Client: Which surface of the target, a DUF2190 family protein, does this 65-residue minibinder cover?

Target: MATVYSTAYNSIYQAVPSSLARANEIGGRVRVAYGVYEASSLASGDVINMFRLPQGARIIEGSLSHDALGSSTTLAVGHAAYTNSGGTAVGADGTHFKAAAASTSATGSVAVANTLALGKFELVDLDQEVKDNGFDVTVSMGGAAGTGTIALVMYYVVD

Starting binder: DDEERRARIIEEIREAIREAQQQFQQNKGNKNSDDGDGADIAQFIQAAARILQRYGIEVDIVQSS

Predicted complex (target, then binder):
């Protein structure tokens, strides 16, 4: 009879040092931001602000979920305009995290990867002195008016 | 060397998230799931948190407005 251990047991009693120390090395814990929007004839071209990420957030991964929103509809994931810490205006980019893709069928989960190379993480870098400055994550409606539930999840760490 | 270790740990977290996403996607792929993606997303977040915790990764859920 082989003895097997849960991940939690291994983290406390028999963990390889790297697995127990992982959260501490990247700022403690993985955080999850999420937003849900109930669209009712949301017009093509409309933008949903799903949630705001804090200064210093490092984005790891994300997931977009939605109902079948209607024929010809598309959704894209990006960010609203903001000012970076160097004082440079960064324009809105509605496709930054995901290019427009068909939303005519329901999905359970679709990965929203950042655009950086593997092993690099998108860093939220905001000018703290600019009024009303923030990193708003957006979902953009396209193609036609859409009706149904839209949900977005992002995983990140904060130093 | 510390940067390489940090990168490997982050990649392992990403893979755990992808595994959680795949398990949730299999349930939706049966086409017999209930309506209401809002309830599905809460269940997905809880399932993903449990999978990450099995790998020794703690998860804080931050509610947004």
């Amino acid at each position: 009879m082989a003895t097997v251990y849960s991940t939690a047991y291994n983290s406390i009693y028999q963990a390889v040092p790297s697995s127990l120390a992982r959260a501490n090395e990247i700022g403690g814990r993985v955080r999850v931001a999420y937003g849900v929007y109930e669209a009712s004839s949301l017009a093509s071209g409309d933008v949903i602000n799903m949630f705001r990420l804090p200064q210093g957030a490092r984005i790891i991964e994300g997931s977009l979920s939605h109902d079948a929103l209607g024929s010809s509809t598309t959704l894209a994931v990006g960010h609203a305009a903001y000012t970076n810490s160097g004082g440079t205006a960064v324009g809105a980019d509605g496709t930054h995290f995901k290019a427009a893709a068909a939303s005519t069928s329901a999905t359970g989960s679709v990965a929203v990867a950042n655009t950086l190379a593997l092993g690099k993480f998108e860093l939220v870098d905001l000018d703290q002195e600019v009024k009303d400055n923030g990193f708003d994550v957006t979902v953009s409606m396209g193609g036609a008016a859409g009706t149904g539930t839209i949900a977005l999840v992002m995983y990140y760490v904060v130093d | 060397d510390d940067e390489e270790r940090r990168a490997r740990i982050i990649e392992e977290i990403r893979e755990a998230i992808r595994e959680a996403q795949q398990q949730f996607q299999q349930n939706k792929g049966n086409k017999n799931s209930d309506d209401g993606d809002g309830a599905d997303i809460a269940q997905f977040i809880q399932a993903a948190a449990r999978i990450l915790q099995r790998y020794g990764i703690e998860v804080d859920i931050v509610q947004s407005s």

Consultant: It lies across a face of strands bordered by loops. The binder's two helices cover hydrophobic target residues such as V32, I60, V153 and Y155, with charged ones such as R29 and E61 nearby. A short binder strand pairs with the target's backbone at V30 and V32. All the complexes are computer models, so every binding outcome is a prediction rather than a measurement.

Client: Taking the starting binder as the template, what does R54E+D60E do?

Consultant: Predicted binding is about the same, so the template stays. On the binder's strand, E60 keeps the backbone hydrogen bonds but trades a salt bridge with the target's R29 for one with R31, as the pose shifts. Position 54, in the second helix, has no steady contact with either charge.

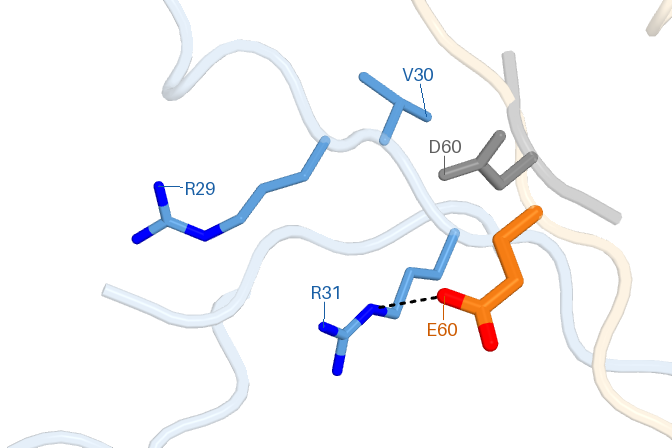
D60E near the target's R29, V30 and R31, with the old side chain gray, the new one orange and target residues blue. Here and below, any dashes link polar atoms that lie close in one sampled model; only those that persist from model to model count as bonds in the text.

Client: What about K28R+D60E+V62I?

Consultant: Again the prediction is level, and nothing is kept. The binder's R28 rests against the target's G108 as lysine does, and its I62 lies against the target's R31 as valine does. Binder E60 once more swaps one arginine partner for the other.

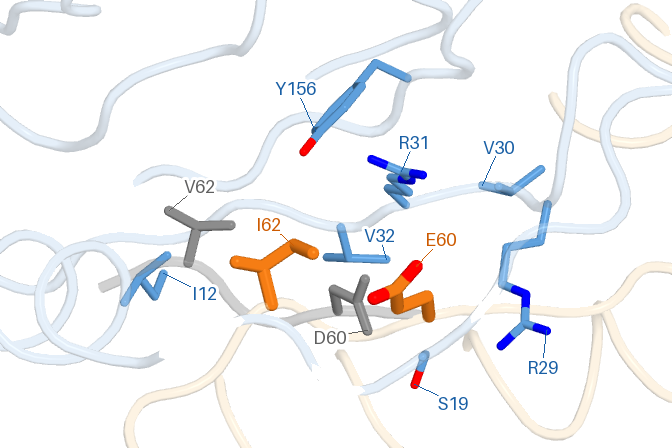
D60E and V62I beside the target's R29, V30, R31 and V32.

Client: And A42M+D60E?

Consultant: The predicted effect is positive, and this becomes the template. In the second helix, methionine reaches the target's Y34, where alanine has no steady contact. Binder E60 now bridges both of the target's arginines, R29 and R31. Since D60E also appears in two neutral designs, the added hydrophobic contact is a plausible cause, though it is not tested alone.

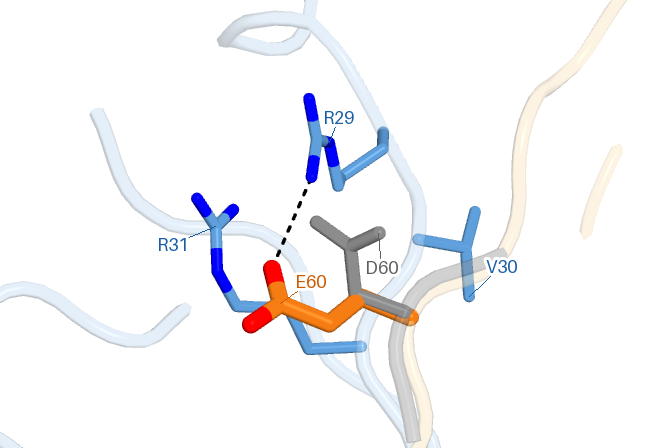
D60E with the target's R29, V30 and R31.

Client: How does I10L+V62I fare?

Consultant: It comes out ahead in the prediction, and both substitutions carry forward. In the first helix, leucine keeps isoleucine's contacts with the target's I60, F121 and V157 and adds I26. Just past the strand, binder I62 now packs against the target's V32 as well as R31. Both may fit their hydrophobic surroundings more closely.

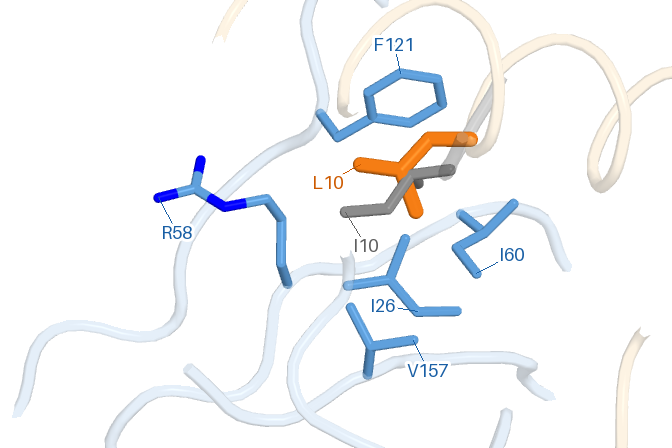
I10L among the target's I26, R58, I60, F121 and V157.

Client: What happens with Y55A+I61L?

Consultant: The pair is predicted to impair binding and is dropped. On the strand, leucine contacts the target's V32 in place of Y34. Isoleucine's branching near the backbone generally suits strands better, which may matter here. Position 55, in the second helix, only grazes the target either way, but losing a ring could loosen the binder itself. A salt bridge from binder E12 to target R22 also disappears.

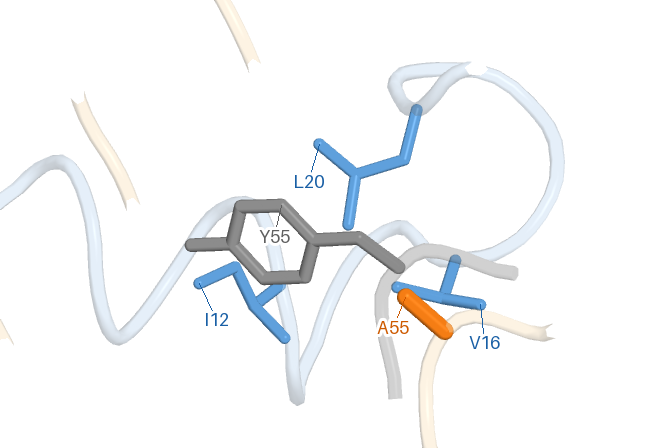
Y55A near the target's I12, V16 and L20, with the old binder laid onto the new pose.

Client: What does R6M+K28E+I41V+S64A give?

Consultant: The predicted effect is negative, so the template stands. In the first helix, methionine cannot reproduce R6's salt bridge to the target's D159, and the hydrogen bond to target E25 goes too. In the second, the shorter V41 gives up the target's A151 and V153 for Y34. Either loss could count, while binder positions 28 and 64 have little contact before or after.

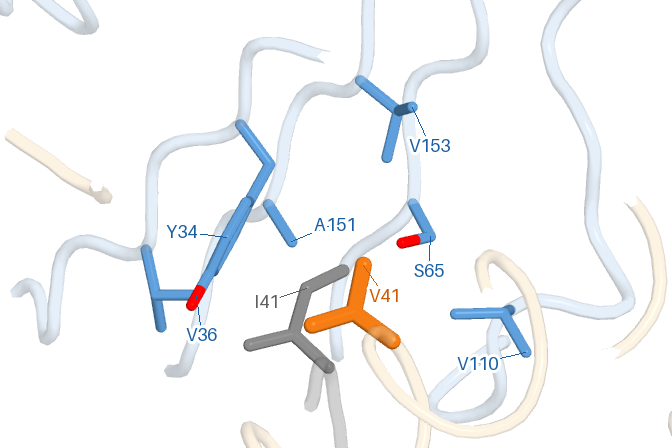
I41V with the target's Y34, V36, A151 and V153.

Client: And Q21R+I41M+A49V+Q63E?

Consultant: This set is predicted to improve binding and becomes the template. In the first helix, glutamine's contact with the target's A111 gives way to an arginine that forms a salt bridge with target E61 and hydrogen bonds to S63 and T115. Binder M41 holds the target's A151 and V153 and adds L152. Binder V49 has no steady contact, and E63 loses a hydrogen bond to target Y34. The longer reach at 21 and 41 is the likeliest explanation, though neither is isolated.

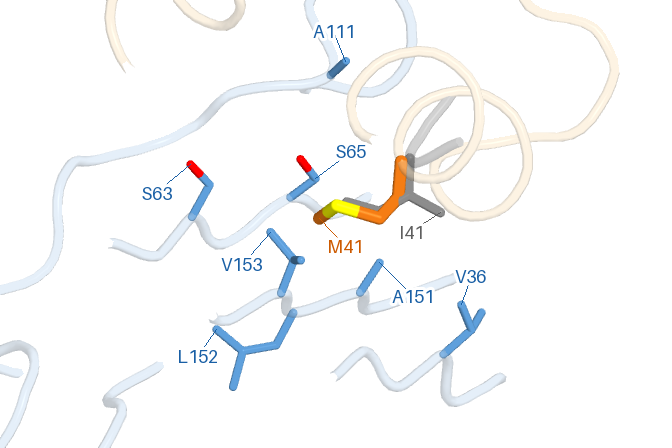
I41M beside the target's A151, L152 and V153.

Client: What about E12D+E58F+I61L?

Consultant: It falls far behind in the prediction and is discarded. In the loop before the strand, phenylalanine still touches the target's R29 but cannot form glutamate's salt bridge with it. The shorter binder D12 loses contact with target I12, and the pose shifts, costing binder R21 some contacts. Binder L61 keeps isoleucine's partners, yet this is its second unfavorable design, so the lost charge may not be the whole cause.

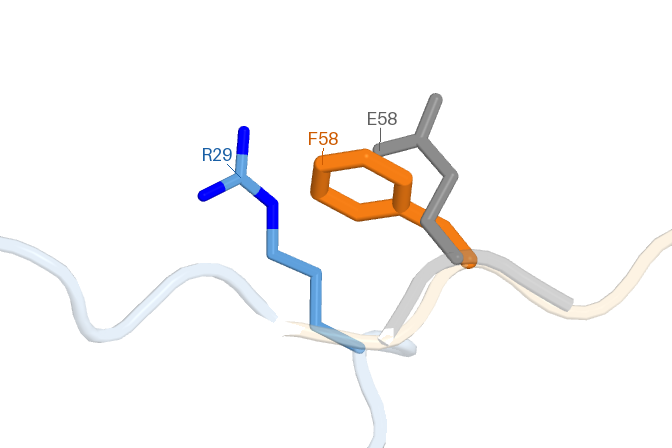
E58F by the target's R29, with the old binder laid onto the new pose.

Client: How about D37A+F44L+I57V?

Consultant: Binding is predicted to improve, giving a new template. In the second helix, D37 sits near the target's D67, a like charge. Alanine settles against the target's S65, H66 and T149 and makes a backbone hydrogen bond to D67, perhaps because the repulsion is gone. Binder L44 exchanges the target's V112 and Y155 for S109, while binder V57 stays on target V30. The pose also shifts, so credit is hard to assign.

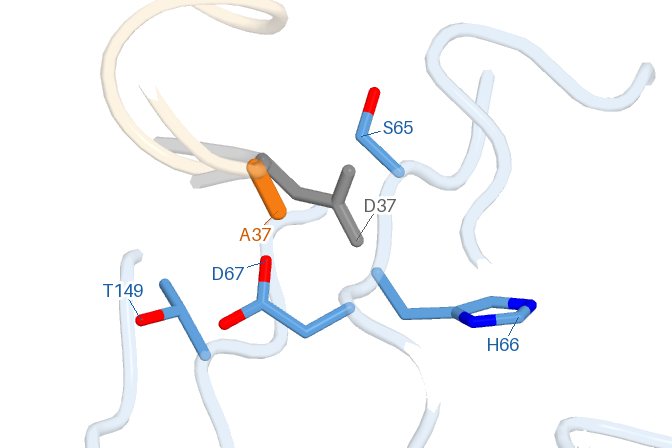
D37A with the target's S65, H66, D67 and T149, the old binder laid onto the new pose.

Client: What does L10V+I17Y+M42T do?

Consultant: The predicted effect is strongly negative, and none is kept. Binder V10 retains the target's F121 but loses V157, and binder T42 has no steady hold on target Y34. In the first helix, Y17 keeps isoleucine's contacts with the target's E61 and Y155 and adds a hydrogen bond to S63. That bond apparently cannot offset the lost packing, although the bulky ring might also be a poor fit.

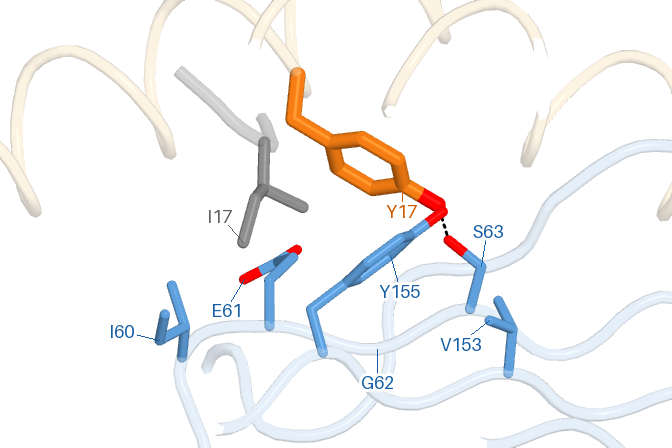
I17Y near the target's E61, S63 and Y155.

Client: And E58D+E63Q?

Consultant: The prediction hardly moves, leaving the template in place. Aspartate loses a contact with the target's S19 but preserves the salt bridge to R29, suggesting that charge matters more than length here. Binder position 63, in the tail, has no steady contact in either form.

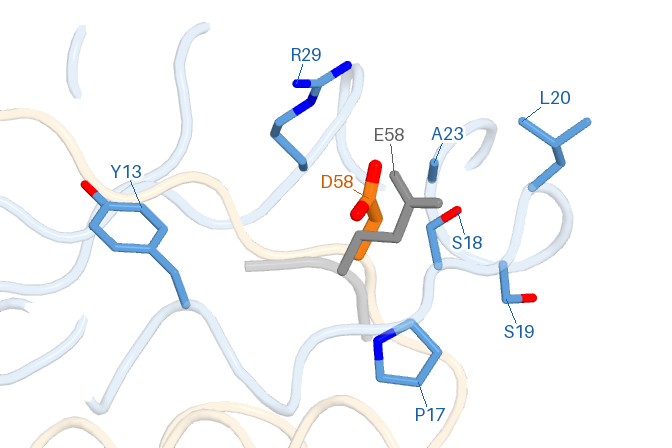
E58D near the target's S19 and R29.

Client: What comes of E11T+G38R?

Consultant: This design comes out ahead in the prediction and takes over as the template. Binder R38 packs against the target's V36, which glycine only brushes, and replacing glycine may also steady the second helix. In the first helix, T11 surrenders glutamate's hydrogen bond to the target's G119 and most of its contact with F121. The pose shifts, bringing binder E19, M41 and Y55 against target I12, Y34 and L20, respectively, so the gain may be partly indirect.

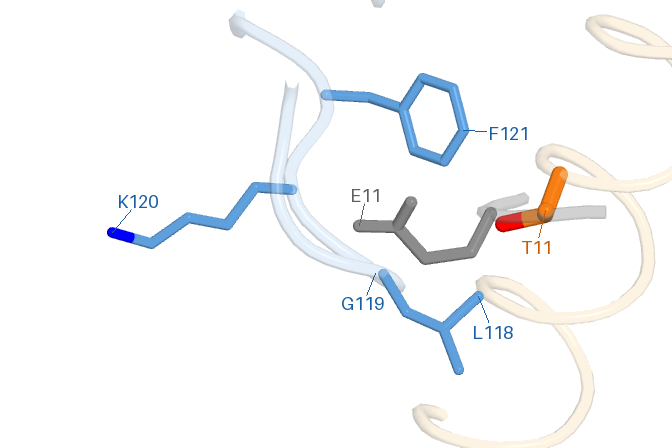
E11T beside the target's L118, G119, K120 and F121.

Client: How does F24L+G36A compare?

Consultant: It is predicted to impair binding, so it is set aside. In the first helix, F24's ring lies against the target's G108 and S109, and leucine loses both as the pose shifts. A flat ring may suit that stretch of loop better. Binder position 36 only skims target D67 either way, though alanine could restrict the loop between the helices.

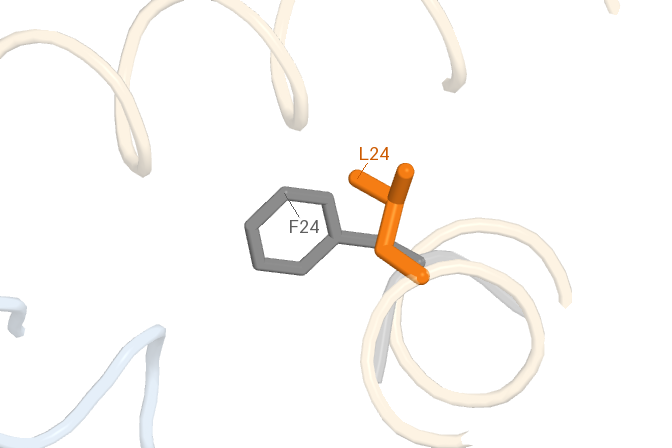
F24L, with the old binder laid onto the new pose and no target residue close enough to draw.

Client: What about T11R+Q53L?

Consultant: The predicted effect is neutral, and the template holds. Arginine restores packing on the target's F121, but binder E19 and Y55 lose their contacts with target I12 and L20. Position 53, in the second helix, stays clear of the target.

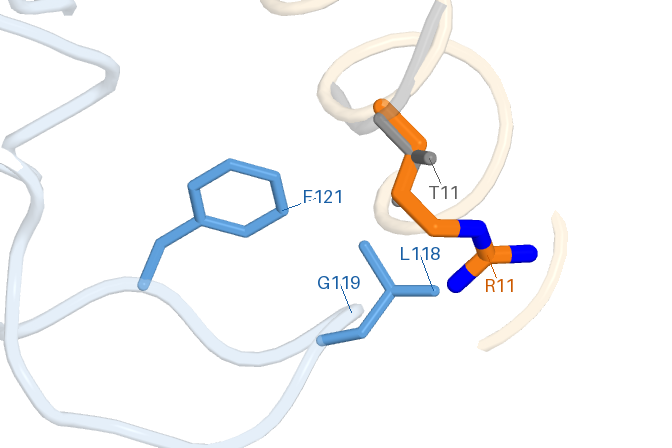
T11R with the target's L118, G119 and F121.

Client: And I9R+N30A+I61V?

Consultant: It ties with the template in the prediction and is not adopted. In the first helix, I9 packs against the target's E25 and I26, whereas arginine merely grazes I26 in a shifted pose. Binder V61, branched like isoleucine, keeps the target's V32 and Y34. Binder position 30 has no steady contact before or after.

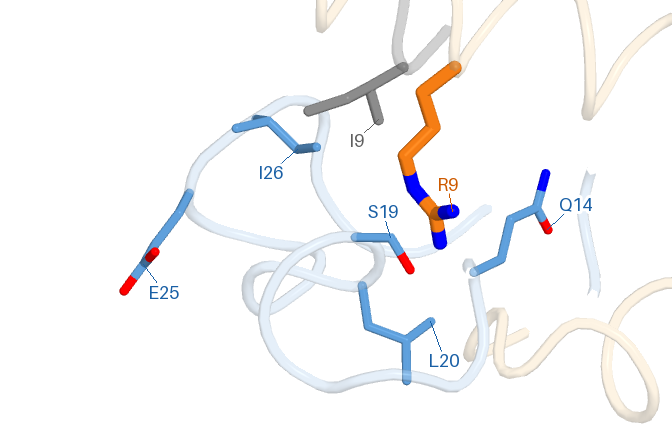
I9R near the target's L20, E25 and I26.

Client: What does D1S+I9R give?

Consultant: Predicted binding is essentially unchanged, so the template remains. The binder's first residue stays off the target, and R9 again gives up isoleucine's packing without forming a salt bridge to target E25. That packing seems dispensable.

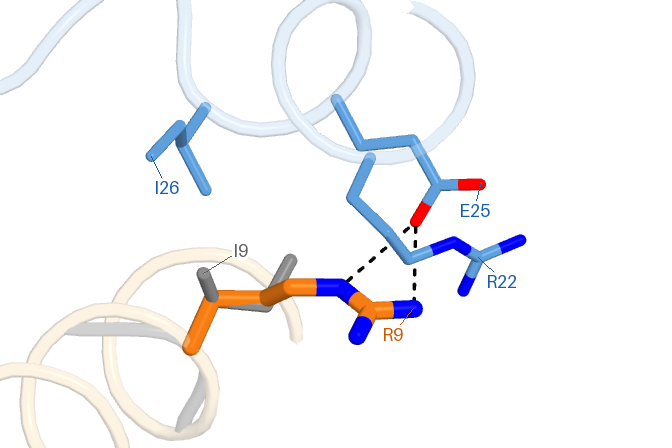
I9R by the target's R22, E25 and I26, with the old binder laid onto the new pose.

Client: Which design is best overall?

Consultant: The template that follows E11T+G38R. It is far ahead of the start in predicted binding, and its modeled interface is confident.

Final binder: DDEERRARILTEIREAIREARQQFQQNKGNKNSDDGARADMMQLIQAAVRILQRYGVEVEIIESS

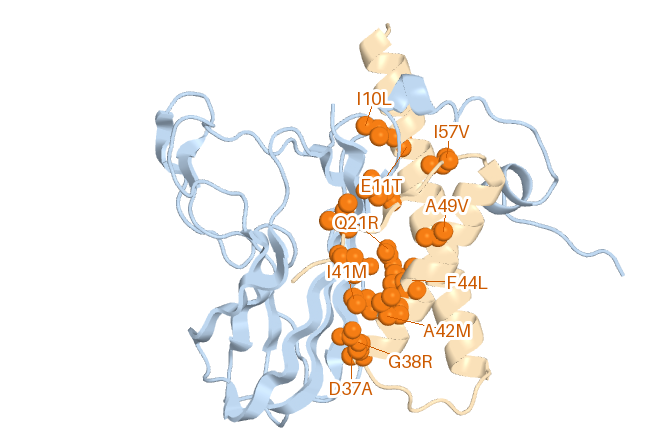
The whole final complex, target pale blue and binder pale orange, with side chains that differ from the start as orange spheres.

Client: So what does this target want from a binder?

Consultant: The predictions favor hydrophobic side chains long enough to cover its central face: leucine at binder position 10 against target I60, F121 and V157, and methionine at 41 against target A151 to V153. Methionine at 42 belongs to a favorable design too, while binder I13, I17 and I45 supply packing that is not tested in isolation. The binder's strand pairs with target V30 and V32, with isoleucine or valine at binder position 61.

Around that core, they favor acids at binder positions 58 and 60 facing target R29, and arginines at 6 and 21 facing target D159 and E61. They also favor a ring at binder position 24, a small neutral residue at 37 and arginine at 38. Binder positions 9 and 11 appear tolerant.

They argue against shortening the binder's side chains at 10, 41 or 42, removing the charge at 6 or 58, losing the rings at 24 or 55, and placing leucine at 61. Because the substitutions come in groups, each preference remains an inference.